# An antibody Fv against 7,8-dihydroneopterin aldolase

The starting design is an antibody Fv whose heavy chain (HC) and light chain (LC) both rest against the target, 7,8-dihydroneopterin aldolase from Alphaproteobacteria.

Starting design: VH: QVQLQQSGPRLVRPSQTLSLTCAISGDSVDADGTVWSWIRQSPSRGLEWLGRTLYTYGWRNDYAVSVKSRITVNPDTSRNQFTLQLNSVTPEDTALYYCARLALQPDLRLSYYWGQGTLVTVSS VL: QSALTQPASVSGSPGQSITISCTGTSSDVGLGDSASWYQQHPDKAPKVLLYDVSERASGVSSRFSGSKSGNTASLTISGLQAEDQADYHCSSYARNGDYVFGGGTKLTVL

Target: MKTEIIIRNLRIHGYHGLKEAEKALGQIFEVDITCDMHTDVPPRDVMEDTVCYGEICDLVVSVSENEVFNLIETLAERIASAIFASFPPIQKVRVEIRKPRAPIRHIVNHVGIAIERDRHG

Backbone model:
């Protein structure tokens, strides 16, 4: 059985960015995460048989708090790597990171990036 | 016009807690796009950033690794101020302590303001 | 030791240009564009001159300019004046989130 774990619009504060305004003041980043995993059958309605999305959220916050990155692409790569290291059943991760208050002169709802990684590729 | 008024004791004994207050006028301690910091200066170590507080989607505090186990910075919206507490001081904490404001302006330029400093001596 | 390395002193004559260096690592000065410079006269608080490597703070003379190459930021003061005699500090944000300073440079105008 293939299961998709979905986290939509996890809001985290971080100091990521190239400029002093970003590193000094930080900003809210919006994060979407999708994880694919295979679960053994039959399902037993127990936490040991799945991955806790609350723990994934905690890990994302920890990655963002423990290091400041220049590029949100780098943050996304570190999140994907941390997920693979901490949750062995996960086989594929998609990470999207948005900057809804990016300091640019254009009027947009947000700018952002997305990455997708396979555990072995 | 933003002003920062520093207050607190000038002499603290070793092992006690150093406490300083920075009162703010002309801005709010919870103002969007603004960070409030403590920096100290000594002849032996020069300028050292100690920590910051800011309000963005909740209160955020960050502290320098060198003092992280001993420091707390507390914002206070009702008095429009922020405080520094540094526990278990030694003579190595003798320094001129500054509070400072950094704010992002609408044109995306940064505005800096430092208080005048408070000299704190740690000695028996 | 300070996190960033600056010369202890520099000197110049009125009208000359001088440059003060600030050397760090890829985890601070080399990390992004957050290098800043402060001027400090005796018994005064530091005053920001430049941030983001080369952006002049409001009211700062165009005689002050900044650049960065690799892990070294530089402050250049052209048309040196007696009033420029002061201590100069560089700073940068670091990868661990700390804000770090250089040891400072005393500029003497002869």
């Amino acid at each position: 059985m293939k299961t998709e774990i979905i986290i939509r619009n996890l809001r985290i504060h971080g100091y990521h960015g190239l400029k002093e305004a970003e590193k000094a003041l930080g900003q809210i980043f919006e994060v979407d995460i999708t994880c694919d995993m295979h679960t053994d059958v039959p399902p037993r309605d127990v936490m040991e048989d799945t991955v806790c999305y609350g723990e994934i959220c905690d890990l994302v916050v920890s990655v963002s708090e423990n290091e400041v990155f220049n590029l949100i692409e780098t943050l996304a790569e570190r999140i994907a790597s941390a997920i693979f290291a901490s949750f062995p059943p996960i086989q594929k991760v998609r990470v999207e990171i948005r900057k809804p208050r990016a300091p640019i002169r254009h009027i947009v709802n947000h700018v952002g990036i997305a990455i997708e990684r396979d555990r072995h590729g | 016009q933003v002003q920062l008024q520093q207050s607190g004791p000038r002499l603290v004994r070793p092992s006690q807690t150093l406490s300083l207050t920075c009162a703010i006028s002309g801005d709010s301690v919870d103002a969007d796009g603004t960070v409030w910091s403590w920096i100290r200066q000594s002849p032996s170590r020069g300028l050292e950033w100690l920590g910051r507080t800011l309000y963005t989607y909740g209160w955020r505090n960050d502290y320098a690794v060198s003092v992280k186990s001993r420091i707390t910075v507390n914002p206070d919206t009702s008095r429009n101020q922020f405080t520094l507490q540094l526990n278990s001081v030694t003579p190595e904490d003798t320094a001129l302590y500054y509070c400072a404001r950094l704010a992002l302006q609408p044109d995306l330029r940064l505005s800096y303001y430092w208080g005048q400093g408070t000299l704190v001596t740690v000695s028996s | 030791q300070s996190a960033l390395t600056q010369p202890a002193s520099v000197s110049g004559s009125p009208g000359q240009s001088i440059t003060i260096s600030c050397t760090g690592t890829s985890s601070d000065v080399g990390l992004g564009d957050s290098a800043s410079w402060y001027q400090q006269h005796p018994d005064k608080a530091p005053k920001v001159l430049l941030y983001d490597v080369s952006e002049r703070a409001s009211g700062v003379s165009s005689r002050f300019s900044g650049s960065k190459s690799g892990n070294t930021a530089s402050l250049t003061i052209s048309g040196l004046q007696a009033e420029d005699q002061a201590d100069y500090h560089c700073s940068s944000y670091a990868r661990n989130g700390d804000y770090v300073f250089g040891g400072g440079t005393k500029l003497t105008v002869l």

Numbering is sequential along each chain, and antibody residues carry HC or LC. Both chains meet the target helix spanning E20 to L25. CDR-H2 covers target H13, Y15 and I28, while HC D32 and LC R95 form salt bridges with target R101 and E67, respectively.

However plausible, the structures and binding effects here are computed, not measured. Each variant is built on and compared with the baseline, the best design so far, and its swaps carry forward only if it does better.

## The target helix and neighboring contacts

Problem: What does HC V35->F + HC T56->M do?

Solution: The pair is predicted to impair binding severely. In the baseline, HC V35 in CDR-H1 touches target L25, and HC T56 in CDR-H2 touches target H13. The larger side chains may not fit, but the variant has no reliably modelled placement, so neither swap can be singled out.

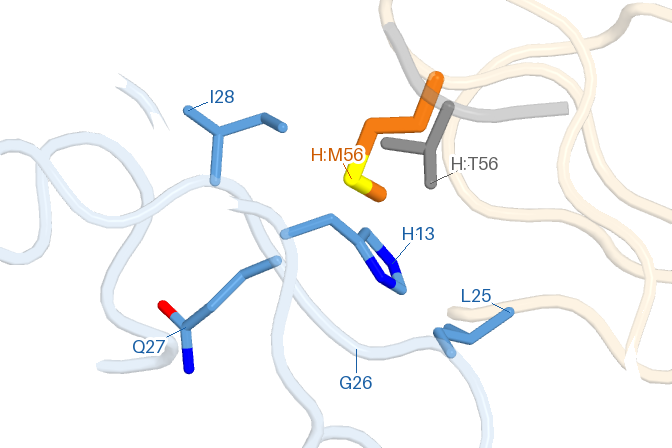
HC T56->M, with the old side chain gray, the new one orange, and target H13, L25, G26, Q27 and I28 blue. Throughout, dashed lines are the polar contacts of just the one model drawn; the description keeps to bonds found in a majority of the models.

Problem: How does HC L102->F + LC R95->F fare?

Solution: It is predicted to impair binding. HC L102 in CDR-H3 lies against target A24 and L25, whereas phenylalanine only grazes L25. In CDR-L3, LC F95 keeps the backbone hydrogen bond with target V68 but has no charge to pair with target E67. Either loss could matter.

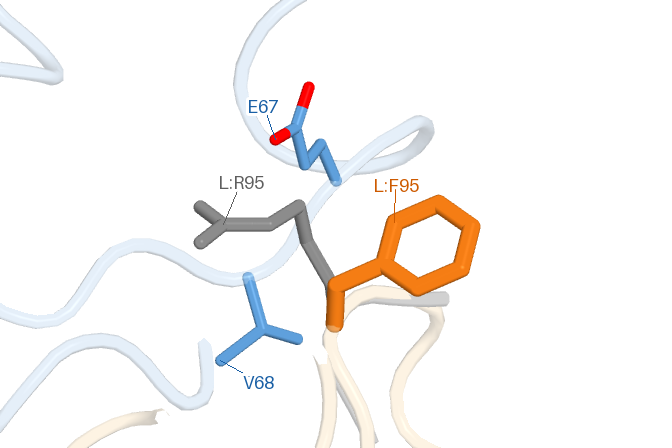
LC R95->F beside target E67 and V68.

Problem: What follows from HC L108->A in CDR-H3?

Solution: Predicted binding is about the same. Leucine rests on target loop residue P103, while alanine makes no lasting contact, suggesting that this packing contributes little.

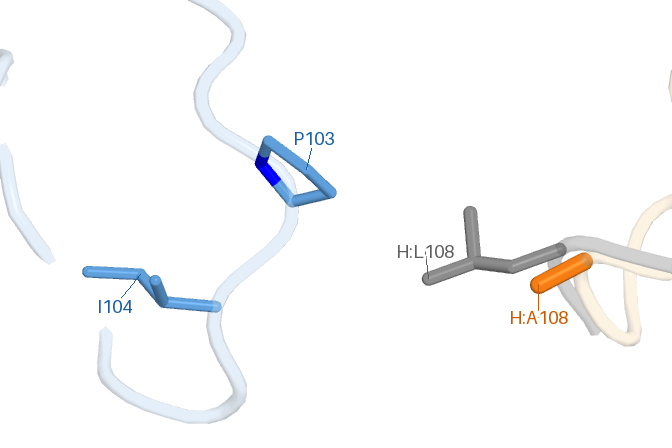
HC L108->A near target P103 and I104.

## The light-chain loops

Problem: How does LC Y93->A in CDR-L3 compare?

Solution: The swap is predicted to leave binding much as it was. Tyrosine spans target E20, K23 and A24, and alanine reaches only K23. HC L54 also leaves target L25. New contacts may compensate: LC Y99 meets target A24, and HC Y57 hydrogen-bonds to target R11.

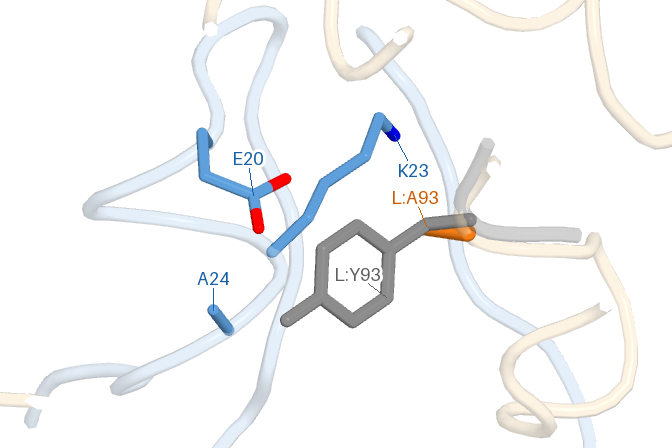
LC Y93->A facing target E20, K23 and A24.

Problem: What happens with HC Q105->L + LC L31->Y?

Solution: Little change in binding is predicted. Neither residue at HC 105 steadily touches the target. In CDR-L1, LC Y31 keeps the contact with target N70 and adds a hydrogen bond to the backbone of target V68. Perhaps offsetting this, LC G32 loses its hydrogen bond to target N70, and LC D33 its salt bridge with target K19.

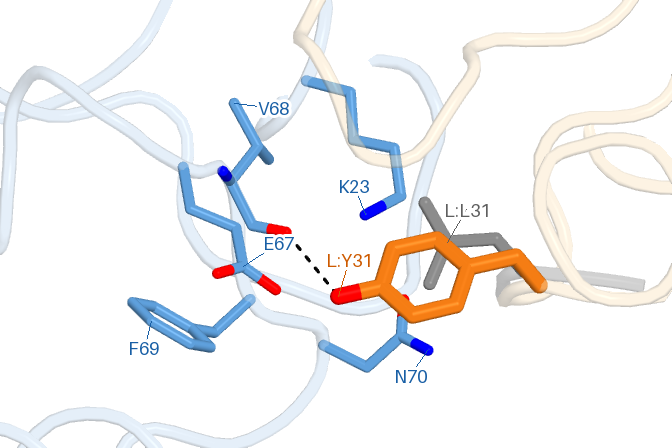
LC L31->Y with target K23, E67, V68, F69 and N70.

Problem: What is the effect of LC Y93->H?

Solution: It is predicted to improve binding and becomes the baseline. Histidine preserves the packing against target E20, K23 and A24 and adds a hydrogen bond to E20. Its compact ring probably places a donor well for that carboxylate. The gain comes even though HC R52 loses its hydrogen bonds to the helix backbone and HC L102 loosens from target A24.

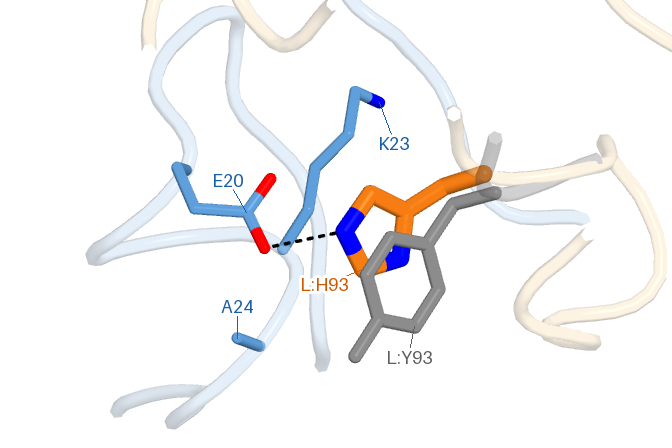
LC Y93->H facing target E20, K23 and A24.

Problem: Does LC R95->L make a difference?

Solution: This swap is predicted to impair binding. Arginine provides a salt bridge with target E67 and a backbone hydrogen bond with target V68, while leucine merely brushes both residues. HC R52 regains its bonds to the helix, apparently without making up the loss. A hydrophobic side chain seems a poor partner for this acidic spot.

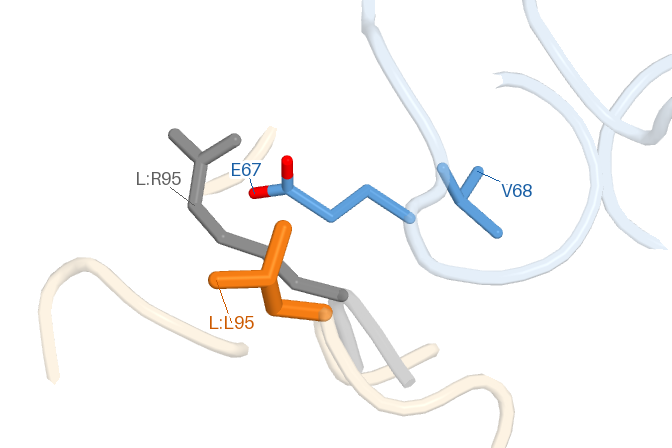
LC R95->L beside target E67 and V68.

## The heavy-chain loops on strands and helix

Problem: What does HC Y57->E do in CDR-H2?

Solution: Glutamate is predicted to improve binding, and it joins LC H93 in the baseline. Like tyrosine, it lies against target I28, but it also forms a salt bridge with target strand residue R11. Adding a complementary charge while keeping the packing likely explains the gain. Nearby, HC L54 now meets target Y15, and HC T56 meets target I28.

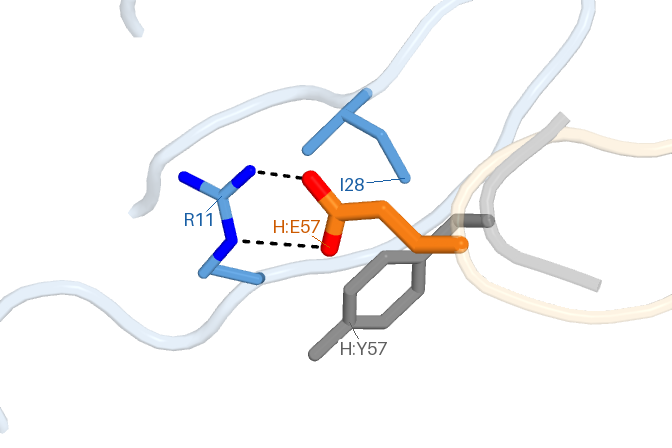
HC Y57->E with target R11 and I28.

Problem: How does HC L54->W + HC L102->W turn out?

Solution: Together they are predicted to impair binding greatly. HC W54 trades contact with target Y15 for packing and a hydrogen bond at target H13. HC W102 presses on target A24, where leucine only skims the helix. Despite some gains elsewhere, HC T56 loses its packing against target H13, and HC D62 against target Y15. The bulky rings may displace their neighbors, though their separate effects are unknown.

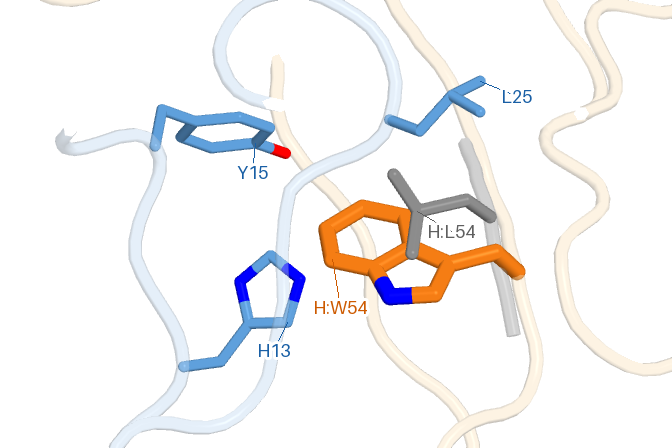
HC L54->W among target H13, Y15 and L25.

Problem: What about HC L102->I?

Solution: Predicted binding holds roughly steady. Isoleucine settles against target L25, where leucine's contact is faint, while HC L54 slips off target Y15. This site appears to accept either aliphatic shape.

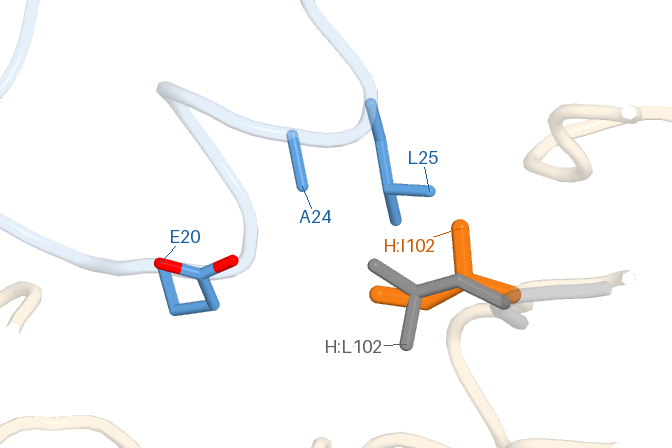
HC L102->I near target E20, A24 and L25.

## The target loops and the surface around E20

Problem: What comes of HC G33->R + LC D33->N?

Solution: The variant is predicted to improve binding, so both swaps enter the baseline. In CDR-H1, glycine hardly reaches target L25, whereas arginine lies along target R101 and hydrogen-bonds to its backbone, despite their like charges. In CDR-L1, asparagine gives up aspartate's salt bridge with target K19 and backbone hydrogen bond with target L18. HC L104 also gains contact with target A21. The new contacts may outweigh the lost ones, but neither swap is tested alone.

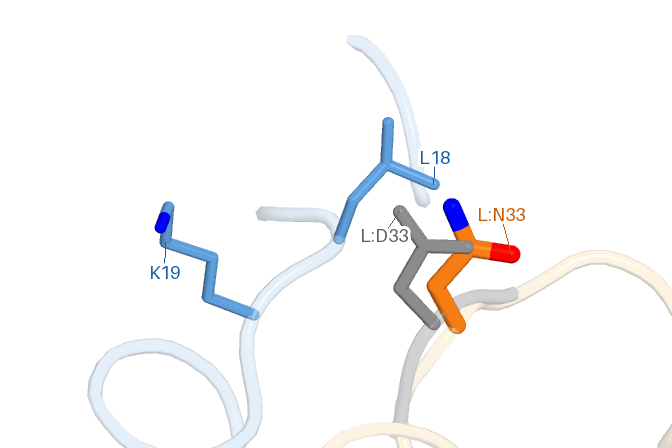
LC D33->N beside target L18 and K19.

Problem: How does the design respond to LC S34->D?

Solution: Binding is predicted to stay about level. Serine touches target E20 and K23. Aspartate keeps the latter contact but brings negative charge near target E20, and LC Y51 and LC H93 stop packing against that glutamate. These changes look unfavorable and do not explain the neutral result.

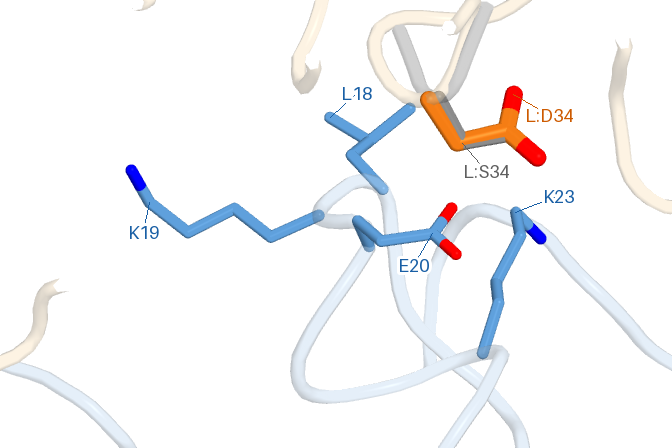
LC S34->D with target L18, K19, E20 and K23.

Problem: Where does HC L54->I + HC L104->D rank?

Solution: The combination is predicted to impair binding. HC I54 retains target L25 but loses target Y15. At HC 104, a leucine against target A21 becomes an aspartate against target L25, plausibly a costly setting for a charge. HC R33 also loses its hydrogen bond to target R101. Either swap could be responsible.

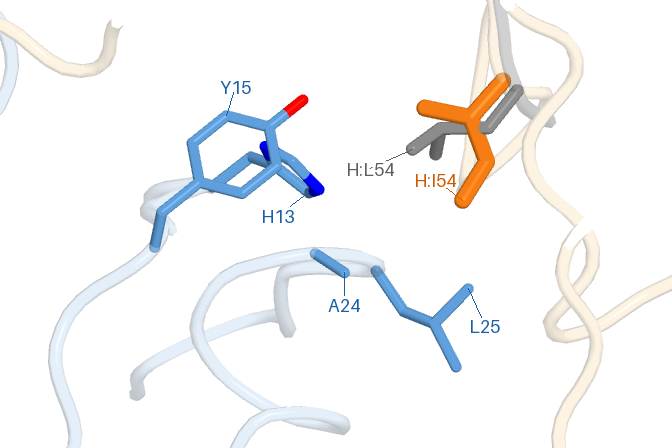
HC L54->I among target H13, Y15, A24 and L25.

Problem: What does LC A94->H do in CDR-L3?

Solution: Predicted binding is essentially unchanged. Alanine only brushes target V68 and histidine finds no steady partner, so this side chain seems peripheral.

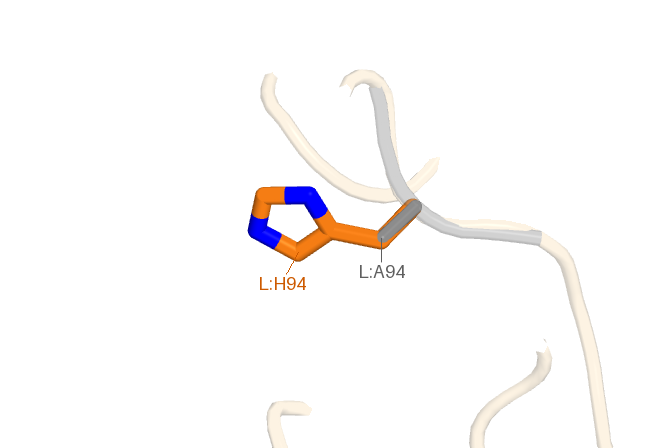
LC A94->H, with no target residue close enough to be drawn.

Problem: How does LC S36->H + LC H93->F fare?

Solution: These swaps are predicted to impair binding, and the baseline stands. LC H36 packs against and hydrogen-bonds to target E20, which serine scarcely reaches. LC F93 touches target K23 and V68 but loses target E20 and A24, and its ring cannot donate histidine's hydrogen bond. CDR-L1 gains contacts with target L18 and N70, while LC S34 leaves target K23. A donor at LC 36 may be no substitute for one at LC 93, although the paired swaps leave this uncertain.

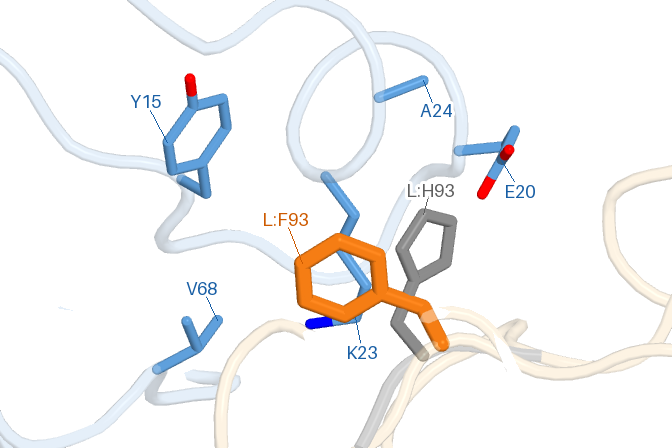
LC H93->F with target Y15, E20, K23, A24 and V68.

## The whole interface

The best design overall carries HC G33->R + HC Y57->E + LC D33->N + LC Y93->H. These swaps are predicted to improve binding greatly over the start, and the interface is modelled with confidence.

Final design: VH: QVQLQQSGPRLVRPSQTLSLTCAISGDSVDADRTVWSWIRQSPSRGLEWLGRTLYTEGWRNDYAVSVKSRITVNPDTSRNQFTLQLNSVTPEDTALYYCARLALQPDLRLSYYWGQGTLVTVSS VL: QSALTQPASVSGSPGQSITISCTGTSSDVGLGNSASWYQQHPDKAPKVLLYDVSERASGVSSRFSGSKSGNTASLTISGLQAEDQADYHCSSHARNGDYVFGGGTKLTVL

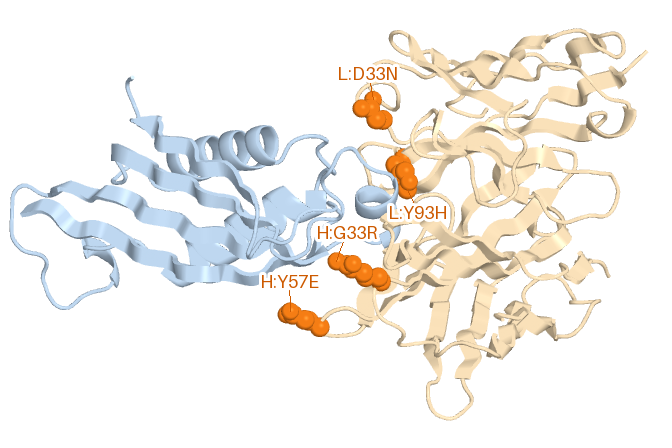
The final complex, with the target pale blue, the binder pale orange and side chains that differ from the start as orange spheres.

The predictions favor matched polar partners around the target helix: a hydrogen-bonding histidine at LC 93 for target E20, an acid at HC 57 for target R11, and a positive charge at LC 95 for target E67. At target R101, they favor HC R33 beside the salt bridge from HC D32, with the caveat that this arginine is assessed only alongside LC N33.

Moderate aliphatic side chains at HC 35, 54, 104 and 110 cover target A21, L25 and Y15, while HC R52 and HC D62 hydrogen-bond to that tyrosine. HC 108 and LC 94 tolerate the swaps tried. The predictions argue against a hydrophobic residue at LC 95. Less certainly, since the evidence comes from paired swaps, they also disfavor large aromatics at HC 35, 54 and 102, an acid at HC 104, and moving the histidine from LC 93 to LC 36.